# Redesigning a Minibinder Against an RTX Toxin-Activating Lysine-Acyltransferase

The target is the RTX toxin-activating lysine-acyltransferase from Enterobacterales.

Target sequence: MSEWQQRILPSFELNQFCYYEDEHGHPIAFCNWAFLSEQNRDELLSGERELIHTDWRSGPHIFFPEMIAPFGHGREVARDLRRRVFLPWKGQKACTVRGKLDVQNNRCIRQVQWFFV

Starting binder sequence: MKRKKKEELSDEAKAFILFFSSFKKIRRAKSYEEAEKIFDELIEVLKEQGINFDLDDIEDFFKEASEENEEFKEEFLLLLKLIEEYKKRKKQ

The two are predicted to dock like this:
């Protein structure tokens, strides 16, 4: 089963995503989240394995597989997440994994980010 | 900015989301051949999931995006090349 089928499609089925358009109907941003057990979160953050469908509601820990806002709307998305989507979880810790391009070595470095919703 | 609910999520929106998600993988490809394999896999996922999409509409969107977003222009242009070459391969 492809990574796309494991990282994107479960969020559609579970309605654990936000998709945003501009005033003209053009797509501008997408993010999704899973609720992980501590073990599943630790395995995913370590890079030991990739996300699978059964992870998505395995526990209480918030993990964002995809956070995509390529047109400069990241602050607006973050505000909507905190003030509307995750208001019931206010103050809870969440995480994601970013790829950071290391230009000097021409490779991508995994970087875990922790933040509060 | 307008948030869309699950029931409002068209096949076109789903296709755009999947194309956006492939952006990071394609950007990190070490060769054009690797990028092409990633792109072809994305297309097969769309087909397997029954997500209807119009590759011409997707191409038009990324053309406009490449003109409007200088920061990611080269990445959008790479995606446009992949779309164009895919269409050539599939017309034969």

The structures and binding effects described here all come from computation; none was measured.

1. The starting design is the first incumbent, and the first candidate carries two substitutions: K to Q at position 6, in the N-terminal loop, and F to L at position 20, in helix 1. It is predicted to strengthen binding and becomes the incumbent. K6 hydrogen-bonds to the backbone of the target's E13 and packs against N15 and F17; Q6 bonds to the backbone of F12 instead and packs on F12 and F17. F20 packs on the target's P27, I68 and F71, whereas L20 touches P27, I68 and P70 only lightly. The contacts do not show which substitution helps.

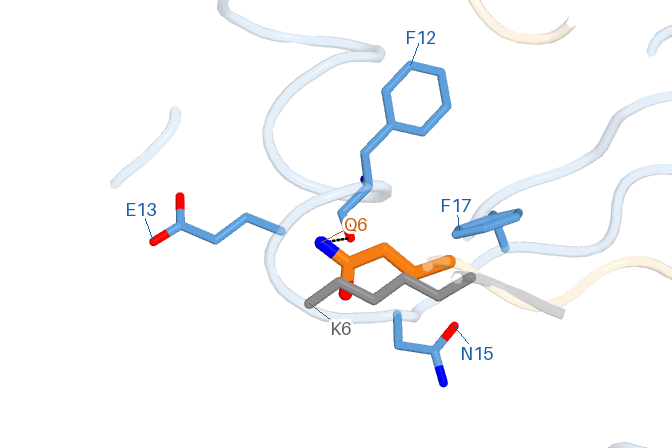
Close-up of K to Q at position 6, with the old side chain in gray, the new one in orange, and the target's F12, E13, N15 and F17 in blue. Throughout, dashed lines are the polar contacts of just the one model drawn; some don't hold up in repeat predictions, and the text doesn't count them.

2. Three substitutions come next: K to T at position 2 in the N-terminal loop, S to Y at position 22 in helix 1, and F to Y at position 76 in helix 4. The candidate ranks far lower in the predictions, so the incumbent stays. T2 keeps the backbone-to-backbone hydrogen bond with the target's E21. S22, however, both hydrogen-bonds to and packs on the target's W4, while Y22 hardly meets it. Y76 packs on P70 rather than F71. The bulk of tyrosine may suit position 22 poorly, but the three changes are not separated.

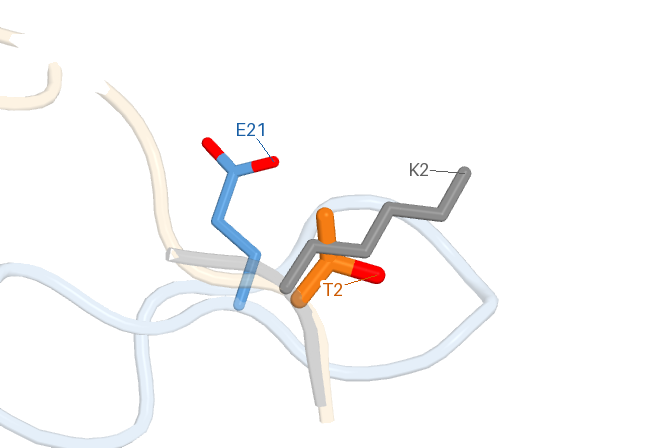
Close-up of K to T at position 2, with the target's E21.

3. This candidate changes helix 1 twice, F to P at position 16 and L to A at position 20. Binding is predicted to weaken greatly, and the incumbent is kept. In the incumbent, F16 packs on the target's P27, and L20 lies loosely against P27, I68 and P70. The model of the new complex is too uncertain for its contacts to be read. Proline fits poorly inside a helix, and alanine offers less surface than leucine, so either change could plausibly do harm.

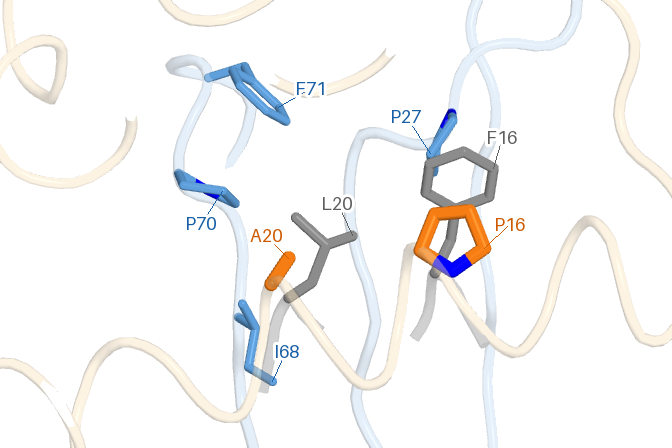
F to P at position 16 and L to A at position 20, laid onto the earlier design's pose, with the target's P27, I68, P70 and F71.

4. The substitutions are Q to A at position 6 and A to Y at position 65, in helix 3. The candidate ranks lower and is not carried forward. A6 cannot make the side-chain hydrogen bond that Q6 gives the backbone of the target's F12, though it still packs on N15 and F17. Y65 packs on F71, just as A65 does, but nearby N69 loses its hydrogen bond to the backbone of P70. Loss of polar contact is a likely contributor, though the pair cannot be divided.

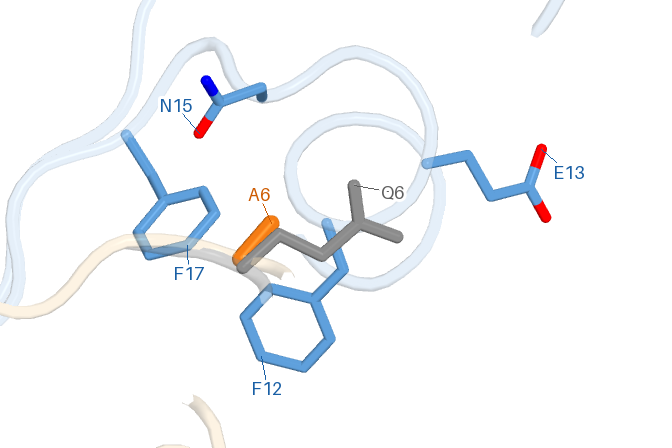
Close-up of Q to A at position 6, with the target's F12, E13, N15 and F17.

5. Position 6 returns from Q to K, and position 19 in helix 1 changes from F to Y. Predicted binding is much weaker, leaving the incumbent in place. K6 recovers its hydrogen bond to the backbone of the target's E13 and its packing on N15 and F17. Neither F19 nor Y19 has a steady target contact. Elsewhere, the binder's R3 gains a salt bridge with D80, while S22 loses its hydrogen bond to W4. These contacts do not account for so large a drop.

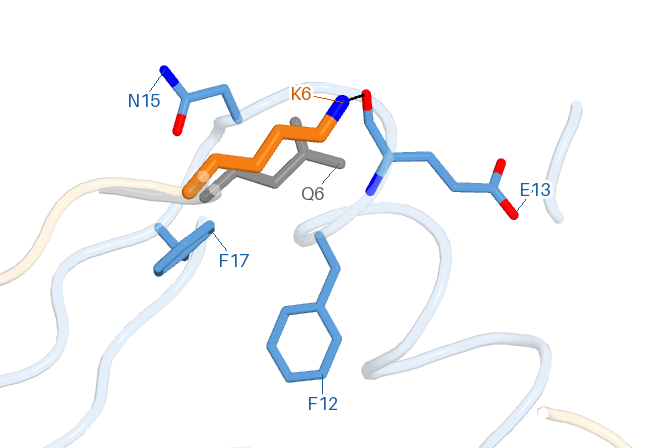
Close-up of Q to K at position 6, with the target's F12, E13, N15 and F17.

6. Valine enters helix 1 twice, as L to V at position 20 and S to V at position 22. This candidate ranks far lower than the incumbent, which remains. V20 packs on the target's I68, a firmer contact than L20 makes there. V22 still packs on W4 but, having no polar group in its side chain, cannot keep serine's hydrogen bond. That loss may matter, although F76 also gives up its packing on F71 and the two substitutions are untested apart.

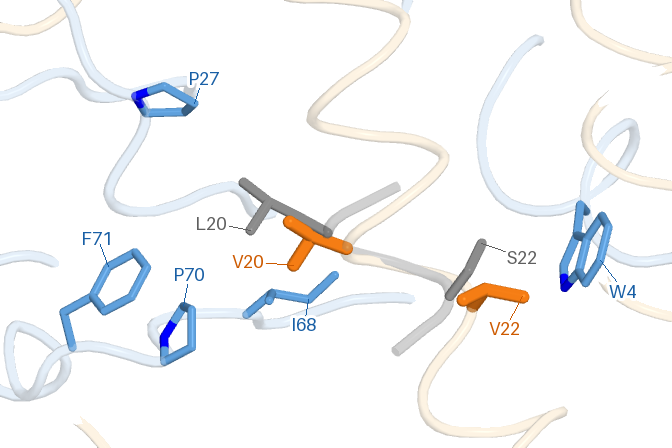
Close-up of L to V at position 20 and S to V at position 22, with the target's W4, P27, I68, P70 and F71.

7. The candidate combines R to H at position 3, in the N-terminal loop, with E to M at position 41 and L to M at position 42, both in helix 2. It is predicted to weaken binding greatly, and the incumbent holds. R3 packs on the target's C18, Y20 and R84, with its positive charge near that of R84. H3 hydrogen-bonds to R84 and keeps the packing on Y20 and R84. Both methionines still pack on W4. S22 loses its hydrogen bond to W4, but the contacts give no full explanation.

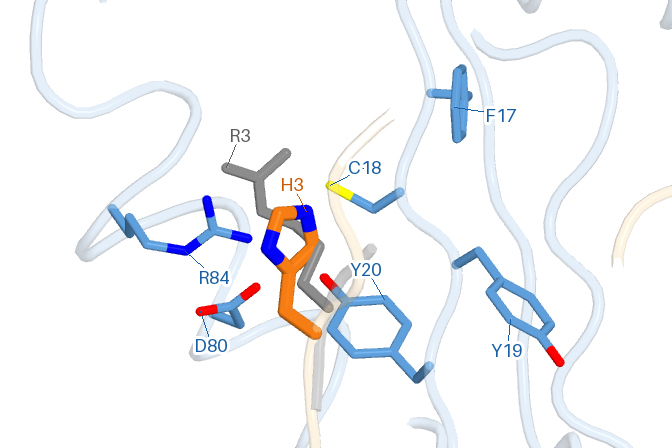
Close-up of R to H at position 3, with the target's F17, C18, Y19, Y20, D80 and R84.

8. Helix 3 receives F to H at position 61 and E to Q at position 64. The outcome is a lower rank, and the incumbent is unchanged. F61 packs on the target's H26, P27 and F71; H61 keeps the first two and loses F71. Q64 gains a hydrogen bond to H26, which E64 only grazes. A plausible reading is that the smaller, more polar histidine gives up greasy contact that the new hydrogen bond does not repay.

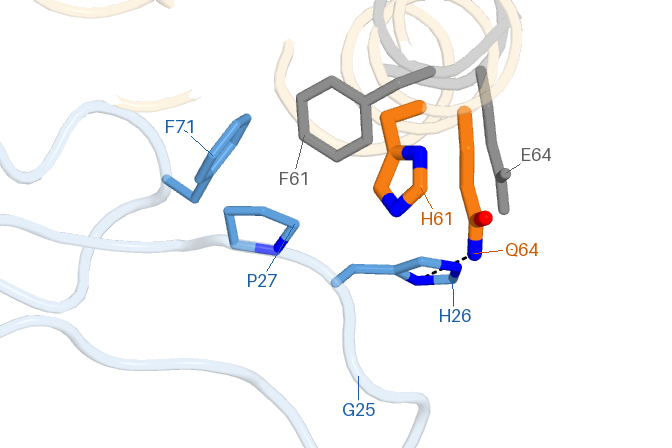
Close-up of F to H at position 61 and E to Q at position 64, with the target's G25, H26, P27 and F71.

9. Three helix 2 substitutions are made together: E to Q at position 41, L to Q at position 42, and V to I at position 45. Binding is predicted to weaken greatly, so the candidate is set aside. E41 and L42 both pack on the target's W4, but Q41 and Q42 have no steady target contact. I45 keeps W4 and adds S2. Replacing leucine with polar glutamine probably weakens the greasy cover over W4, though S22 also loses its hydrogen bond there.

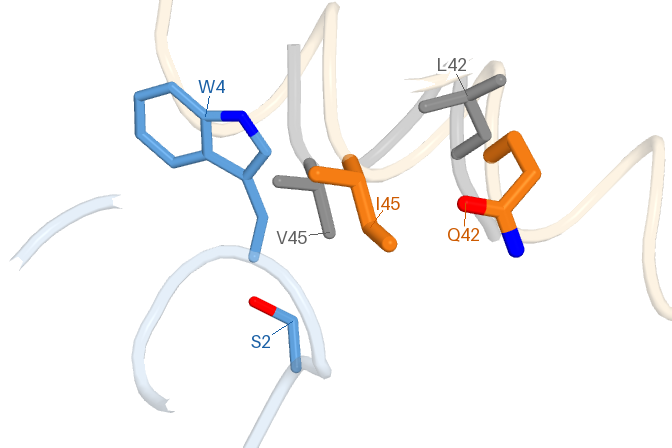
Close-up of L to Q at position 42 and V to I at position 45, with the target's S2 and W4.

10. The substitutions are K to I at position 4 in the N-terminal loop, S to Y at position 21 in helix 1, and E to M at position 64 in helix 3. This candidate ranks higher and becomes the incumbent. I4 keeps its backbone pairing with the target's Y19 and its packing on Y19 and E21, but loses lysine's salt bridge with E21. Y21 packs on E3, W4, I8, E66 and I68 and hydrogen-bonds to E3. M64 packs on H26, which E64 only brushed. The added packing may help, but no single change can be credited.

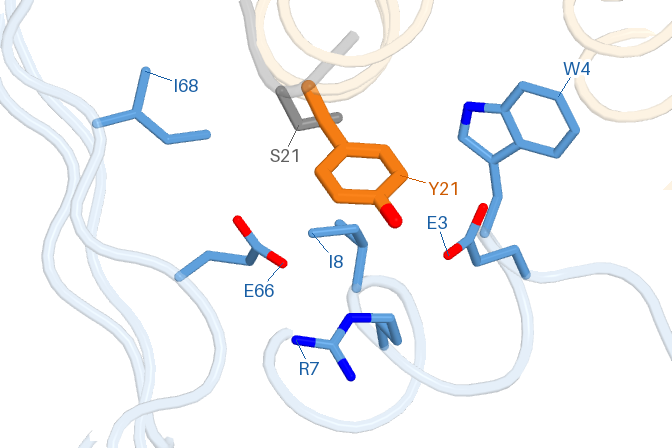
Close-up of S to Y at position 21, with the target's E3, W4, R7, I8, E66 and I68.

11. Here R becomes N at position 3 and F becomes W at position 61. The prediction is weaker binding, and the incumbent stays. N3 removes the positive charge near the target's R84, hydrogen-bonds to R84 and to the backbone of Y19, and still packs on Y20. W61 packs on H26, P27 and F71, exactly as F61 does. Q6 loses its hydrogen bond to the backbone of E13. On contacts alone the result is unexplained; extra hydrogen bonds do not guarantee a better rank.

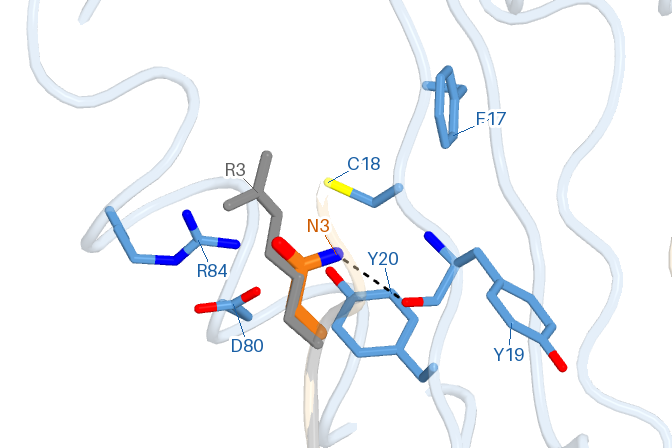
Close-up of R to N at position 3, with the target's F17, C18, Y19, Y20, D80 and R84.

12. Helix 1 takes A to K at position 13, while position 21 goes from Y back to S. The candidate is predicted to strengthen binding and is the new incumbent. K13 retains alanine's packing on the target's Y19 and adds a salt bridge with E21, the acidic residue that I4 no longer pairs with. S21 gives up tyrosine's hydrogen bond to E3 and touches W4, I8, E66 and I68 only lightly. The opposite charges of K13 and E21 are a likely source of the gain, though the reversal at 21 may share in it.

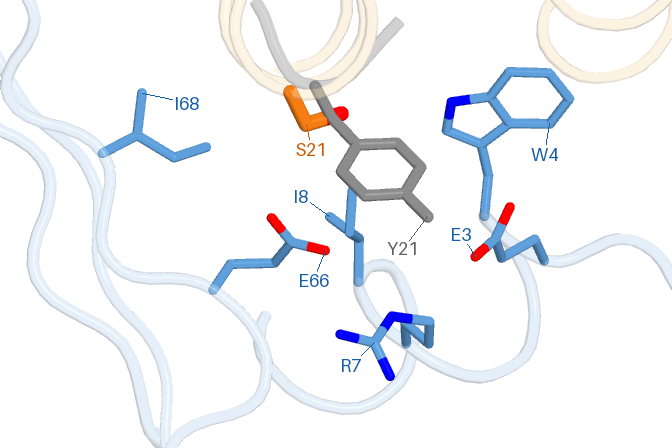
Close-up of Y to S at position 21, with the target's E3, W4, R7, I8, E66 and I68.

13. V to W at position 45 in helix 2 is paired with F to Q at position 61 in helix 3. Far weaker binding is predicted, and the incumbent is retained. W45 expands valine's contact with the target's W4 to include Q5 and L9, plus a hydrogen bond to S2. Yet L18 and Q49 lose their packing on L9, and I38 loses W4. Q61 keeps H26 and P27 but not F71. The large tryptophan may displace its neighbors, while polar glutamine covers less of the greasy patch.

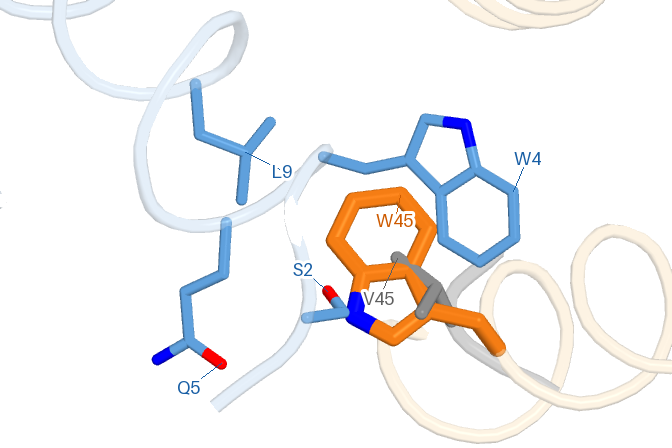
Close-up of V to W at position 45, with the target's S2, W4, Q5 and L9.

14. Three substitutions follow: Q to K at position 6, L to M at position 42, and M to E at position 64. The candidate ranks about level with the incumbent, which is not replaced. K6 keeps the hydrogen bond to the backbone of the target's E13 but not the one to F12. M42 packs on W4 as L42 does, and E64 barely reaches H26, where M64 packs. Both greasy side chains at 42 can cover W4, which may be why that exchange is tolerated, although opposing effects could also cancel.

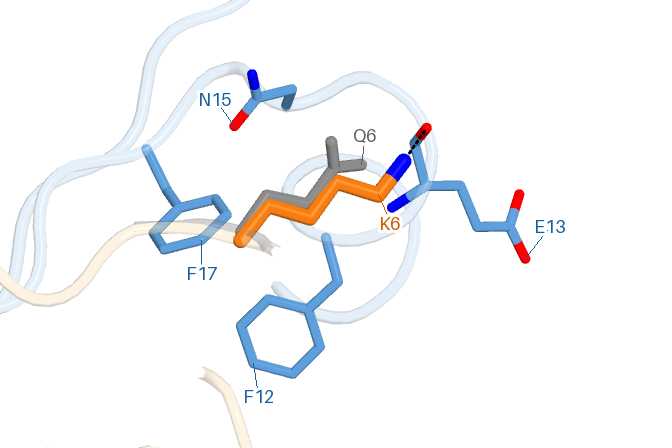
Close-up of Q to K at position 6, with the target's F12, E13, N15 and F17.

15. The changes are E to L at position 48 in helix 2 and N to Y at position 69 in the loop after helix 3. This candidate ranks lower, and the incumbent remains. E48 only skims the target's Q5, and L48 has no steady contact. N69 hydrogen-bonds to the backbone of P70 and packs on F71; Y69 keeps the packing alone. The lost hydrogen bond is a reasonable suspect, with the contribution of position 48 unresolved.

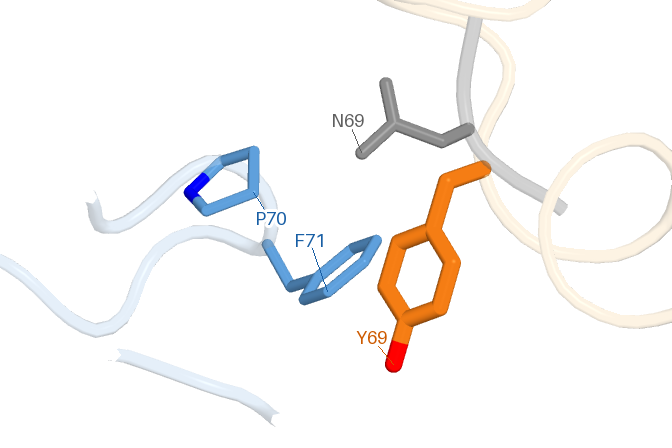
Close-up of N to Y at position 69, with the target's P70 and F71.

16. Q to R at position 6 accompanies F to E at position 72, in the loop before helix 4. Predicted binding weakens, so nothing is carried forward. R6 hydrogen-bonds to the backbone of the target's E13 and packs on N15 and F17, but drops Q6's bond to the backbone of F12. F72 packs on P70, while E72 scarcely meets it. Charged glutamate is probably a poor substitute for phenylalanine against proline, but position 6 changes too.

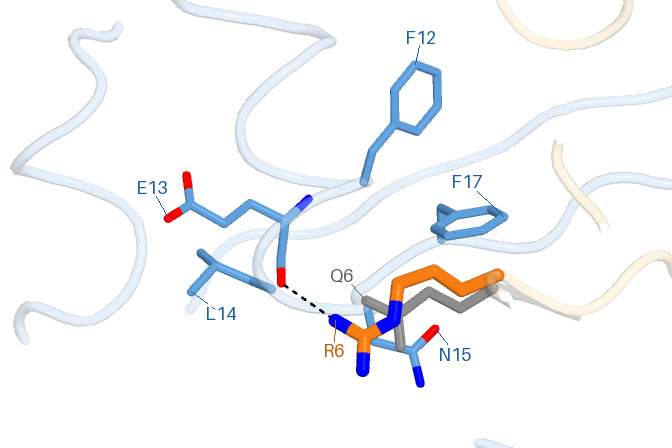
Close-up of Q to R at position 6, with the target's F12, E13, L14, N15 and F17.

17. The candidate has R to L at position 3, L to N at position 9, and R to E at position 28 in helix 1. It ranks far lower than the incumbent, which is kept. L3 packs on the target's C18 and Y20 and no longer sets a positive charge near R84. N9 holds F17 but loses F12, and E28 loses R28's packing on C108. Q6 also loses its hydrogen bonds to the backbones of F12 and E13. Polar asparagine is probably less suited than leucine to these aromatic rings, but three changes share the result.

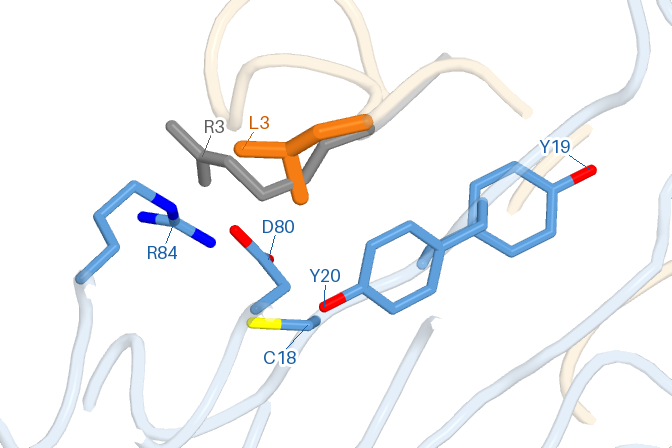
Close-up of R to L at position 3, with the target's C18, Y19, Y20, D80 and R84.

18. L becomes R at position 9, and E becomes L at position 48. Binding is predicted to weaken greatly, and the incumbent stands. Like N9 before it, R9 packs on the target's F17 but not F12, and Q6 again loses its hydrogen bonds to the backbones of F12 and E13. L48 has no steady contact. A charged side chain is likely a poor match for the greasy surface that L9 covers, although position 48 may contribute.

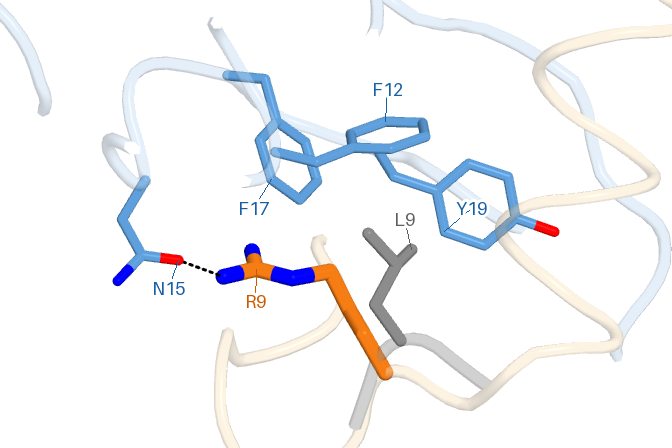
Close-up of L to R at position 9, with the target's F12, N15, F17 and Y19.

The overall best is the candidate from trial 12, predicted to bind far more strongly than the starting design. It differs from the start by K to I at 4, K to Q at 6, A to K at 13, F to L at 20, and E to M at 64.

Final binder sequence: MKRIKQEELSDEKKAFILFLSSFKKIRRAKSYEEAEKIFDELIEVLKEQGINFDLDDIEDFFKMASEENEEFKEEFLLLLKLIEEYKKRKKQ

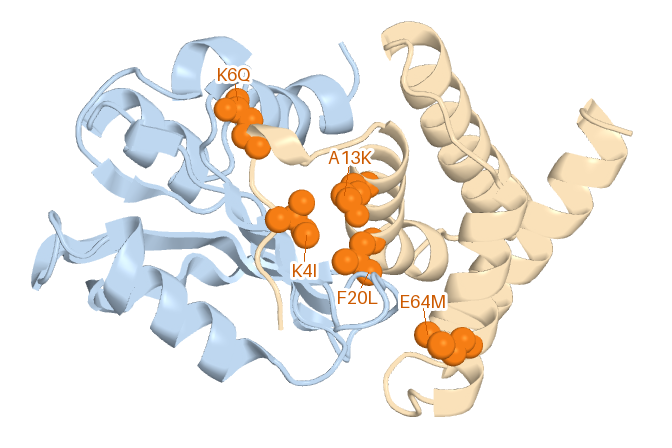
The whole final complex, with the target in pale blue, the binder in pale orange, and the side chains that differ from the start as orange spheres.

## What this target wants from a binder

The predictions favor greasy side chains over the target's exposed aromatic and proline residues. At position 9, leucine covers F12 and F17, and both polar replacements accompany large losses. At 61, phenylalanine spans H26, P27 and F71; histidine, glutamine and even tryptophan all appear in lower-ranked candidates. Phenylalanine at 72 and 76 serves P70 and F71. In helix 2, L42 and V45 cover W4. Methionine at 42 seems tolerable in one combination, while a larger side chain at 45 has not helped.

Polar groups matter in particular places. Small serine at 22 can hydrogen-bond to W4, and N69 reaches the backbone of P70. Position 6 favors a side chain able to hydrogen-bond to the backbone of F12 or E13: glutamine is carried forward, lysine may do nearly as well, and alanine lacks that ability. Lysine at 13 offers a positive charge to E21. R3 sits near the like-charged R84, yet no replacement tried there has ranked higher.

What to avoid, then, is polar or charged residues over the greasy patches, bulk at position 22, and proline within helix 1. Most of these lessons come from substitutions made together, so they are best treated as leads for testing changes one at a time.